# Nanobody Substitutions Against a Bacillota Alpha/Beta Hydrolase

## Sequences and site

Target, an alpha/beta fold hydrolase from Bacillota (possibly one domain of it): MIEEMIELDHIGINVRYSLNDKSVVLFLHFSGGNLNMWEGILPQFQNKYGIIVPDFRGHGKSDKPLTGYHIDDMANDIYLLLEKLNVKRCHIVGSSMGAEIGLSLAASHPRARPIPHM

Starting binder, a nanobody of 117 residues: QVQLQESGGGLVQPGGSLRLSCAASGSTIIGNHVGWYRQAPGKQREPVAISFSGGGTNYAEPVKGRFTISRDNAQNKVYLQMNSLKPEDTAVYYCWLRTFGLDRDSWGQGTQVTVSS

This is the structural model for those sequences.
Amino acid sequence: MIEEMIELDHIGINVRYSLNDKSVVLFLHFSGGNLNMWEGILPQFQNKYGIIVPDFRGHGKSDKPLTGYHIDDMANDIYLLLEKLNVKRCHIVGSSMGAEIGLSLAASHPRARPIPHM
Amino acid sequence: QVQLQESGGGLVQPGGSLRLSCAASGSTIIGNHVGWYRQAPGKQREPVAISFSGGGTNYAEPVKGRFTISRDNAQNKVYLQMNSLKPEDTAVYYCWLRTFGLDRDSWGQGTQVTVSS
């Protein structure tokens, strides 16, 4: 897996990812967390799926701007990240705040979907 | 319901210091962003300092190096240490809590800070 800062419009987002020719799963952490919260389960997915694990703005190693902390703002960051990675469809696994952001993303950008099977 | 109560404002001479406190109730500050905004007369409310839920801080450019935000998660309190105060820092200072579960901002009533000779 690769971990790097990806520059979106006016913000850098730290992301750990591994992409392949298989379905993509996007892992979204809870408030106060970071991408390391998923470390215990990622090995189970790594050979079966493409994986994207970001730090949200204001969290982890991502930029911490003074504004933009409504759910829809944070969902837009994730949308732009998916565009930068050329990911058109994904399943979403979200915890608490991450689930709310995932729902906002799915409502505004219908090609990203919460996983009903997870 | 979330309630935020600021204290520690007052009148101080240029170059002086003040420490603002904010007591939160109705929600924990753990897992939430907390911070301080200010509003000078005739101006928009603007962010001053944020303590992020997962750690780390950020400050508005005019206050960097002079102000320090801190939090006490156990007592559910947020602080702003204000050093080297300038007349331009004169404003009402508001405690701010970002509650992600309700996608809402909560605000205190404000505390006046006046920096004048």

Every structure and every binding outcome in this document is computed; none comes from an experiment.

Numbering runs sequentially along each chain. The site on the target is a cluster of loops, Ser31-Gly32, Gly58-His59, Lys64 to His70 and Ser96, beside helical residues Ile71, Met74, Met97 and Glu100. It mixes greasy surface (Leu66, Ile71, both methionines), an aromatic ring (Tyr69) and polar or charged groups (His59, Lys64, His70, Glu100).

In the starting binder, CDR1 supplies Gly31 and His33, CDR2 supplies Ile50, Phe52, Ser53 and Asn58, and CDR3 supplies Arg98, Phe100 and Asp103. Framework Pro47 rests on target Leu66. Each mutant below is compared with the incumbent, the best-ranked design so far.

## Histidine 33 to phenylalanine

His33, in CDR1, packs against target Tyr69 only. The histidine 33 to phenylalanine variant shows improved predicted binding to the target, and it becomes the incumbent. Phe33 still meets Tyr69 and now also reaches target Gly58 and His59, while binder Arg98 loses its packing on Tyr69 and His70. A larger, less polar ring probably suits this aromatic patch better.

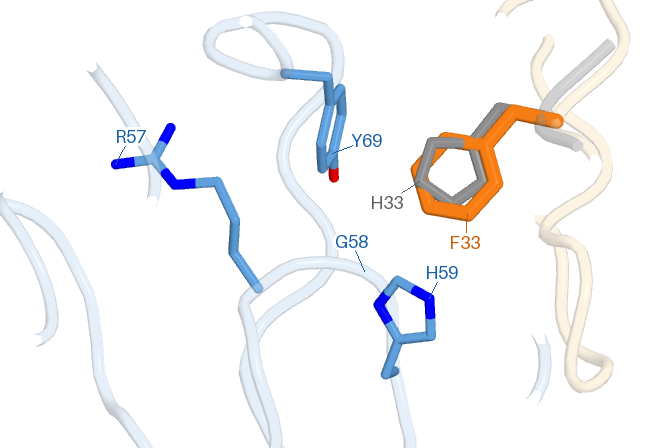
Histidine 33 to phenylalanine beside target Arg57, Gly58, His59 and Tyr69, with the old side chain gray, the new one orange and the target's residues blue. Throughout, dashed lines are the polar contacts of just the one model drawn; the description keeps to bonds found in a majority of the models.

## Phenylalanine 52 to isoleucine

Phe52, in CDR2, packs on target Gly58, Lys64 and Tyr69. Isoleucine here renders the binder far less potent at binding the target, according to the model, and the incumbent stays. Ile52 swaps Lys64 for His59. Nearby, Ser53 loses its hydrogen bond to the Gly32 backbone and binder Phe100 loses Tyr69. The smaller, non-aromatic side chain probably fills this spot less well.

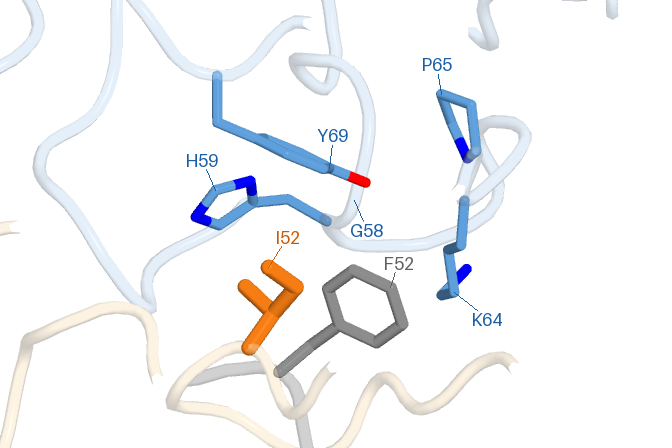
Phenylalanine 52 to isoleucine, with target Gly58, His59, Lys64, Pro65 and Tyr69.

## Serine 53 to histidine

Ser53, in CDR2, hydrogen-bonds to the backbone of target Gly32 and to the side chain of target His59. Predicted affinity flag for serine 53 to histidine: DOWN. The incumbent is unchanged. His53 keeps the Gly32 hydrogen bond and packs on that glycine, but the bond to His59 is gone. The bulkier ring is probably a poorer match for a spot that a small side chain fills.

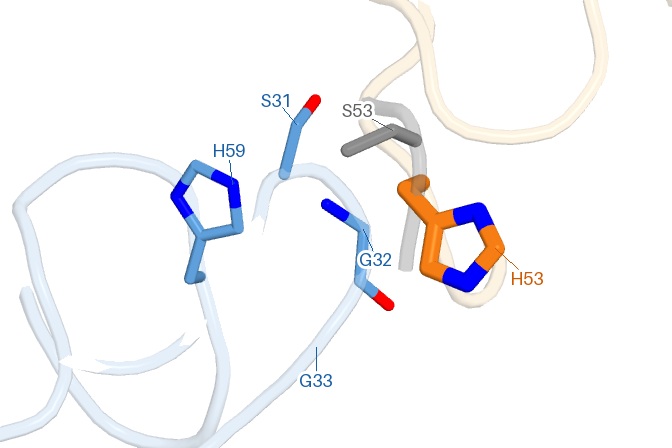
Serine 53 to histidine, with target Ser31, Gly32, Gly33 and His59.

## Glycine 31 to tyrosine, tyrosine 59 to glutamate and glycine 101 to serine

Gly31, in CDR1, makes a hydrogen bond from its backbone to target Ser31. Tyr59, in CDR2, only grazes target Leu66, and Gly101, in CDR3, only grazes target Glu100. Following these three substitutions, this binder is expected to bind the target more tightly, and all three are carried forward. Yet the contacts at the substituted positions stay the same. The visible gains are elsewhere: Arg98 packs on target His70, and binder Asp105 hydrogen-bonds to it. The contacts do not show which substitution helps, or why.

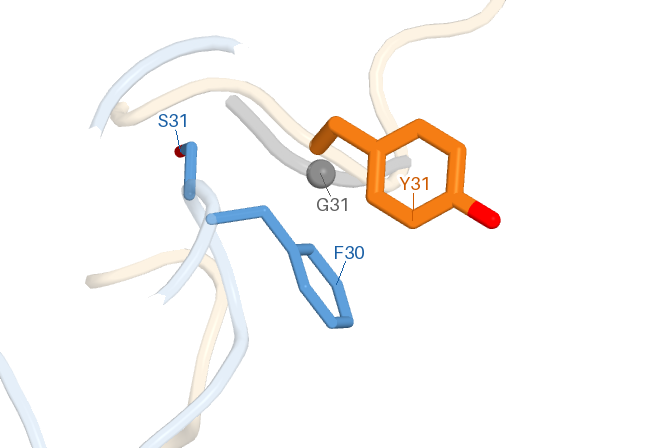
Glycine 31 to tyrosine, with target Phe30 and Ser31.

## Isoleucine 50 to threonine, phenylalanine 52 to tyrosine, glycine 54 to arginine and phenylalanine 100 to tyrosine

Ile50 packs on target Leu66 and Tyr69, and Phe52 on Gly58, Lys64 and Tyr69. Gly54 lies at the margin near Gly32. Phe100, in CDR3, packs on target Ser31, Tyr69, Met74 and Met97. The quadruple variant shows strongly reduced predicted binding to the target, so the incumbent stays. The model does not settle on a reliable placement for this mutant, so its new contacts cannot be read and no single substitution can be blamed.

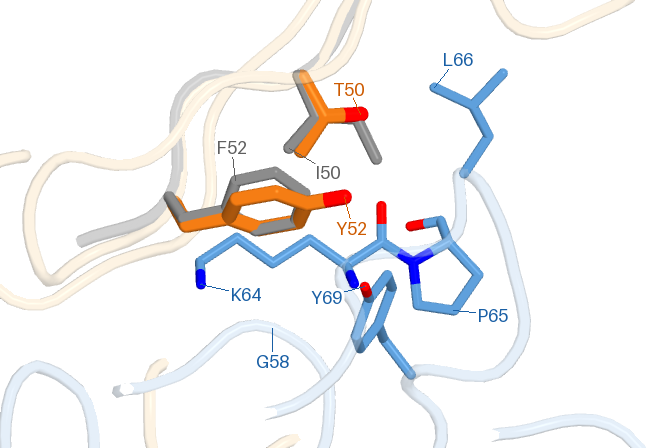
Phenylalanine 52 to tyrosine and isoleucine 50 to threonine, laid onto the earlier design's pose, with target Gly58, Lys64, Pro65, Leu66 and Tyr69.

## Phenylalanine 52 to leucine, serine 53 to proline, arginine 98 to tyrosine and phenylalanine 100 to tyrosine

Phe52 and Phe100 hold the contacts just described. Ser53 hydrogen-bonds to the Gly32 backbone, and Arg98, in CDR3, bonds to the Tyr69 backbone and packs on His70. Together, the four substitutions render the binder more potent at binding the target, by prediction, and all are carried forward. Leu52 keeps all three of its predecessor's contacts. Pro53 packs on target Ser31 and Gly32. Tyr98 packs on Tyr69 and His70 and hydrogen-bonds to the Ile71 backbone, while Tyr100 meets Ser31, Ile71, Met97 and Glu100. Phe33 also gains Met74 and Met97. Tyrosines, both aromatic and polar, plausibly suit this mixed surface, but the shares are not separable.

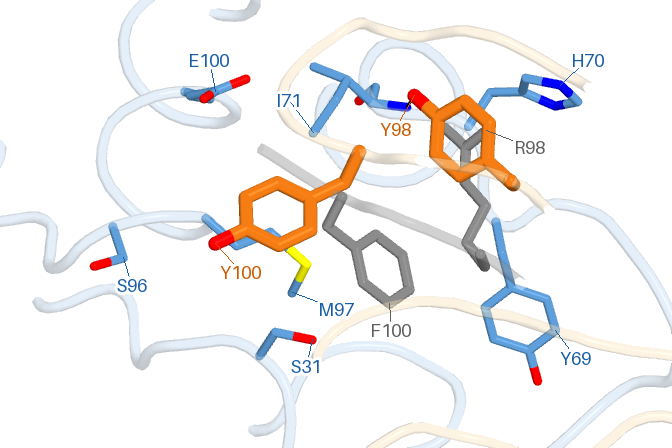
Phenylalanine 100 to tyrosine and arginine 98 to tyrosine, with target Ser31, Tyr69, His70, Ile71, Ser96, Met97 and Glu100.

## Isoleucine 30 to serine, proline 53 to serine, tyrosine 98 to phenylalanine and tyrosine 100 to phenylalanine

Ile30, in CDR1, has no steady contact with the target; the other three hold the contacts listed for the incumbent above. Predicted affinity flag for this quadruple mutant: DOWN, by a wide margin. The incumbent stays. Ser53 hydrogen-bonds to target Ser31 and the Gly32 backbone, but Phe98 loses the bond to the Ile71 backbone, Phe100 keeps only Ser31 and Met97, and Phe33 loses both methionines. Removing two tyrosine hydroxyls may contribute, though the grouping leaves this open.

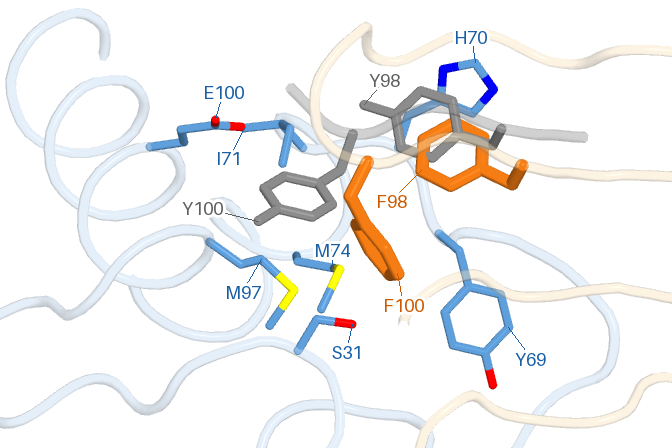
Tyrosine 100 to phenylalanine and tyrosine 98 to phenylalanine, with target Ser31, Tyr69, His70, Ile71, Met74, Met97 and Glu100.

## Serine 101 to asparagine

Ser101, in CDR3, sits at the edge of the interface, just brushing target Glu100. Following serine 101 to asparagine, this binder is predicted to bind the target about as tightly as the incumbent, which is kept. Asn101 has the same marginal contact. One small polar residue replaces another at the periphery, which probably explains the lack of effect.

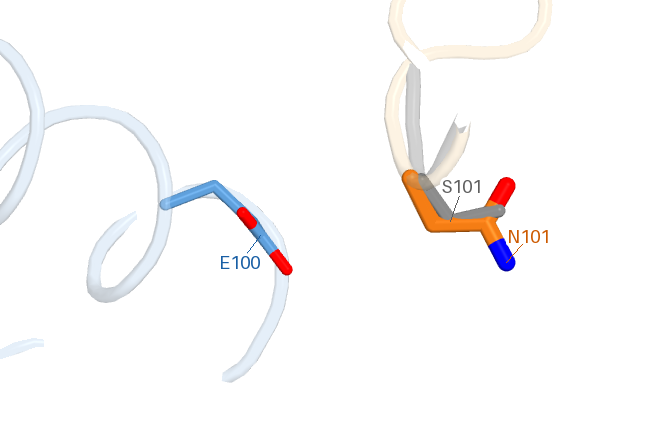
Serine 101 to asparagine, with target Glu100.

## Phenylalanine 33 to histidine, proline 53 to alanine, tyrosine 98 to arginine and tyrosine 100 to phenylalanine

In the incumbent, Phe33 packs on target His59, Tyr69, Met74 and Met97, while Pro53 covers Ser31 and Gly32. Tyr98 and Tyr100 hold their CDR3 contacts. This variant shows much reduced predicted binding to the target, and the incumbent remains. His33 keeps only Tyr69, and Ala53 scarcely meets its two neighbors. Arg98 bonds to the Tyr69 backbone instead of Ile71's, and Phe100 gains Tyr69 and Met74 but loses Ile71 and Glu100. Reduced nonpolar contact at 33 and 53 is a plausible factor, not an isolated one.

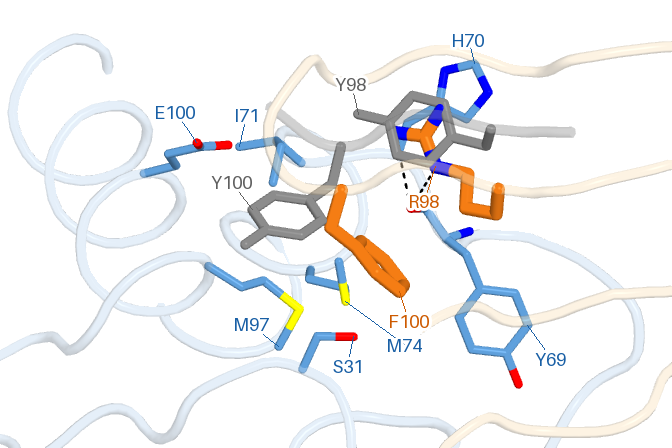
Tyrosine 100 to phenylalanine and tyrosine 98 to arginine, with target Ser31, Tyr69, His70, Ile71, Met74, Met97 and Glu100.

## Tyrosine 31 to arginine, tyrosine 98 to histidine and tyrosine 100 to arginine

Tyr31 makes its backbone hydrogen bond to target Ser31; Tyr98 and Tyr100 are as before. The triple substitution renders the binder far less potent at binding the target, in the model's estimate, and is not kept. Arg31 retains the backbone bond. His98 bonds to the Tyr69 backbone and packs on His70. Arg100 gains a salt bridge with target Glu100 and a hydrogen bond to Ser96, but Phe33 loses both methionines. The new charge pairing evidently does not offset the losses, perhaps because the surroundings are partly greasy.

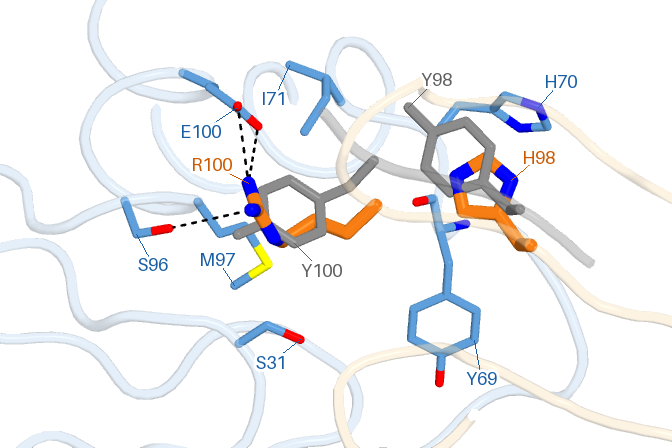
Tyrosine 100 to arginine and tyrosine 98 to histidine, with target Ser31, Tyr69, His70, Ile71, Ser96, Met97 and Glu100.

## Isoleucine 50 to tyrosine

Ile50, in CDR2, packs on target Leu66 and Tyr69. Predicted affinity flag for isoleucine 50 to tyrosine: DOWN, and steeply. The incumbent stands. Tyr50 keeps both contacts and adds hydrogen bonds to Tyr69 and to the Pro65 backbone. Around it, however, Tyr31 loses its bond to Ser31, Phe33 loses Met74, and Leu52 exchanges Lys64 for His59. The extra bulk probably disturbs neighbors that matter more than the added bonds.

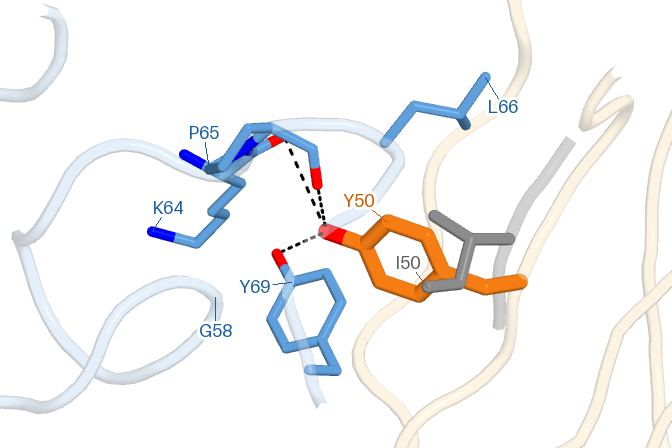
Isoleucine 50 to tyrosine, with target Gly58, Lys64, Pro65, Leu66 and Tyr69.

## Phenylalanine 33 to histidine, leucine 52 to phenylalanine, threonine 99 to isoleucine and tyrosine 100 to phenylalanine

Phe33, Leu52 and Tyr100 have their incumbent contacts, and Thr99, in CDR3, has no steady one. Following these substitutions, this binder is expected to bind the target much less tightly, and none is adopted. Phe52 and Phe100 reproduce the contacts of the residues they replace, and Ile99 still finds none. His33 keeps only Tyr69, and Pro53 loses Ser31. The smaller, more polar ring at 33 is the clearest visible deficit, but the others are not cleared.

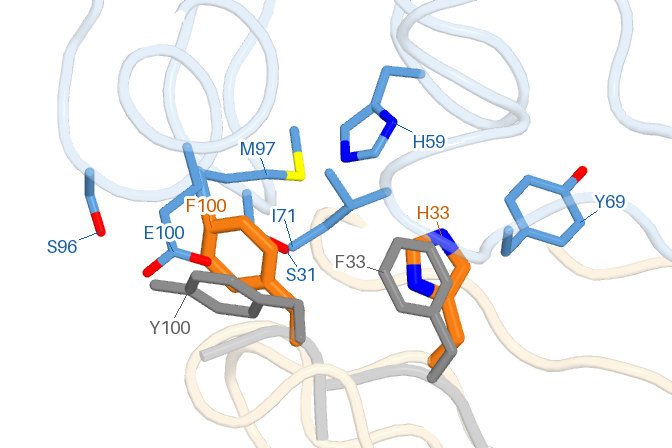
Tyrosine 100 to phenylalanine and phenylalanine 33 to histidine, with target Ser31, His59, Tyr69, Ile71, Ser96, Met97 and Glu100.

## Asparagine 58 to glutamate, tyrosine 98 to phenylalanine, tyrosine 100 to phenylalanine and aspartate 103 to arginine

Asn58, in CDR2, hydrogen-bonds to the Lys64 backbone. Asp103, in CDR3, lies loosely near target His70 and Ile71, and the two tyrosines are as before. The variant shows strongly reduced predicted binding to the target, leaving the incumbent in place. Glu58 packs on Lys64 without the hydrogen bond, Phe98 retains only His70, Phe100 trades Ser31 for Met74, and Arg103 packs on Ile71. Lost polar contacts at 58 and 98 may contribute.

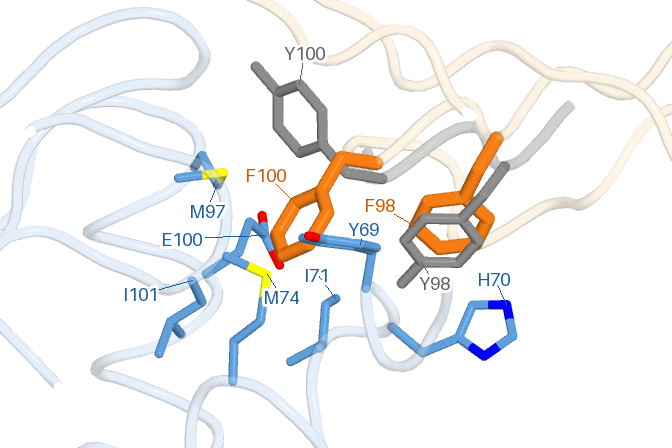
Tyrosine 100 to phenylalanine and tyrosine 98 to phenylalanine, with target Tyr69, His70, Ile71, Met74, Met97, Glu100 and Ile101.

## Tyrosine 31 to glycine, phenylalanine 33 to histidine, proline 53 to alanine and tyrosine 100 to phenylalanine

All four residues hold their incumbent contacts beforehand. Together, the substitutions render the binder far less potent at binding the target, by prediction, and the incumbent stays. Gly31 preserves the backbone bond to Ser31. His33 meets only Tyr69, Ala53 lightly touches Gly32, and Phe100 gains Met74 but loses Ile71 and Glu100. Smaller side chains at three positions probably leave less surface covered.

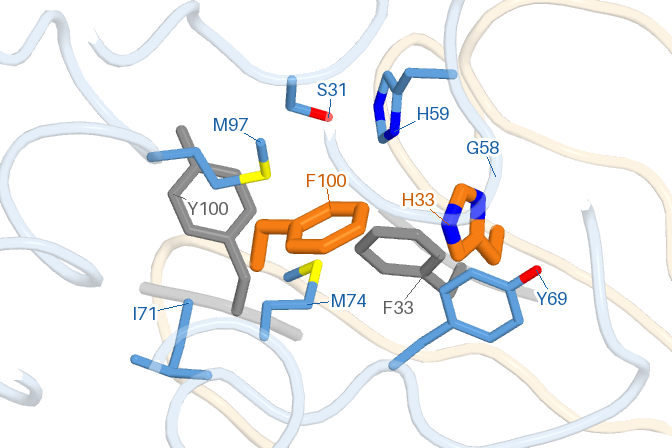
Tyrosine 100 to phenylalanine and phenylalanine 33 to histidine, with target Ser31, Gly58, His59, Tyr69, Ile71, Met74 and Met97.

## Phenylalanine 33 to leucine

Phe33 packs on target His59, Tyr69, Met74 and Met97. Predicted affinity flag for phenylalanine 33 to leucine: DOWN, by a large step. The incumbent is retained. Leu33 reaches only Tyr69, while Tyr98 loses Tyr69 and Tyr100 loses Glu100. As a lone substitution, this points to position 33 itself: leucine is greasy, but probably too small and lacking the ring needed here.

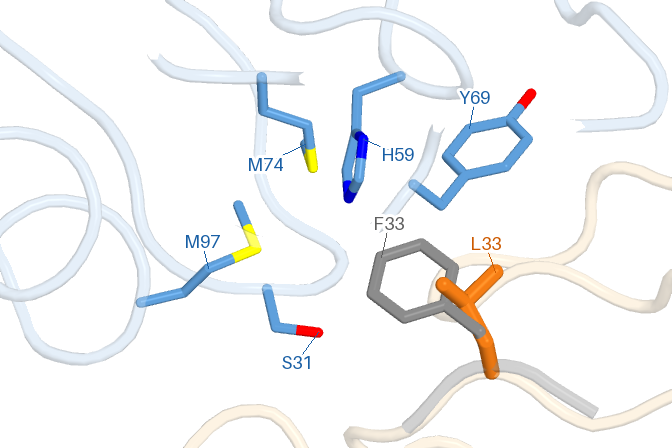
Phenylalanine 33 to leucine, with target Ser31, His59, Tyr69, Met74 and Met97.

## Phenylalanine 33 to histidine, leucine 52 to serine, tyrosine 98 to aspartate and serine 101 to alanine

Phe33, Leu52 and Tyr98 hold their incumbent contacts, and Ser101 grazes Glu100. Following this combination, this binder is predicted to bind the target far less tightly, and the incumbent stays. His33 keeps Tyr69 alone, Ser52 keeps Gly58 alone, Asp98 barely meets Tyr69 and His70, and Ala101 has no steady contact. Small or polar replacements probably give up much of the nonpolar packing, in shares that remain unknown.

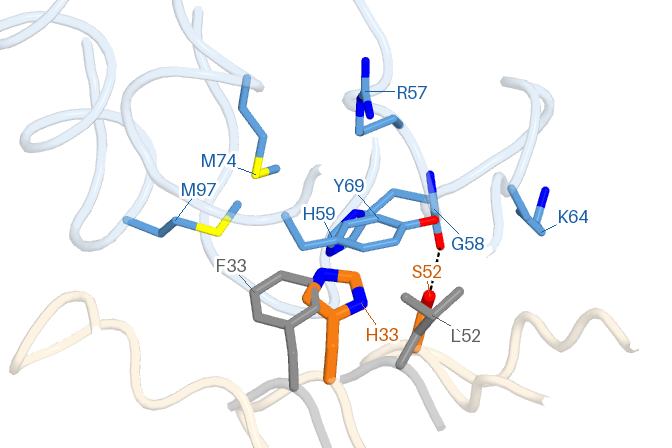
Phenylalanine 33 to histidine and leucine 52 to serine, with target Arg57, Gly58, His59, Lys64, Tyr69, Met74 and Met97.

## Best design

The best-ranked design is the mutant that introduces Leu52, Pro53, Tyr98 and Tyr100 on top of Phe33, Tyr31, Glu59 and Ser101. Its predicted binding is far better than the starting binder's, and its modelled interface is confident.

Final binder: QVQLQESGGGLVQPGGSLRLSCAASGSTIIYNFVGWYRQAPGKQREPVAISLPGGGTNEAEPVKGRFTISRDNAQNKVYLQMNSLKPEDTAVYYCWLYTYSLDRDSWGQGTQVTVSS

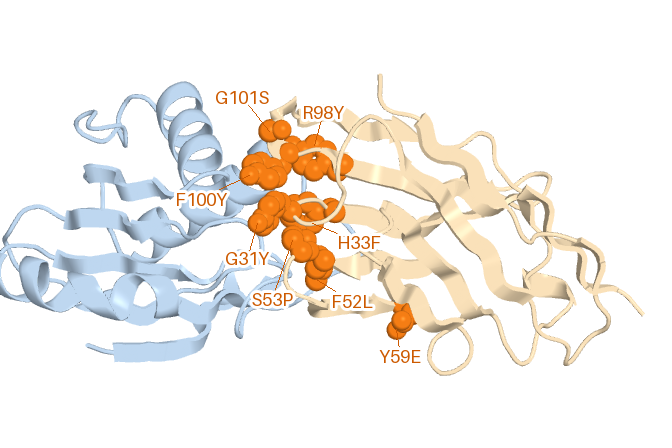
The whole final complex, with the target pale blue, the binder pale orange and the side chains that differ from the start as orange spheres.

## What this target wants from a binder

The predictions favor a large aromatic at binder position 33, set against target His59, Tyr69, Met74 and Met97. This is the best-supported lesson: phenylalanine beats histidine and leucine in single substitutions. At position 50 they favor isoleucine against Leu66 and Tyr69; tyrosine alone does badly despite extra hydrogen bonds. Position 52 wants a nonpolar side chain that packs on Gly58, Lys64 and Tyr69. Phenylalanine and leucine both do so, whereas isoleucine alone is much worse.

Position 53 appears to want something compact beside Ser31 and Gly32. Histidine is worse than serine, and proline arrives in a winning group. Tyrosines at 98 and 100 also arrive in that group, and mutants replacing them fare badly, but always alongside other changes. Tyr100 also appears in one failed combination, so it is not sufficient by itself.

Support from Pro47 on Leu66 and Thr67, Asn58 on the Lys64 backbone and Asp105 on His70 is worth preserving, although Pro47 and Asp105 are never varied and Asn58 changes only within a group. Position 31 bonds to Ser31 through its backbone, whether glycine, tyrosine or arginine, so its side-chain preference is unclear. Position 101 is peripheral and tolerates serine or asparagine.

What the predictions disfavor is shrinking the ring at 33, adding bulk at 50 or 53, and counting on a new hydrogen bond or salt bridge to repay packing lost nearby.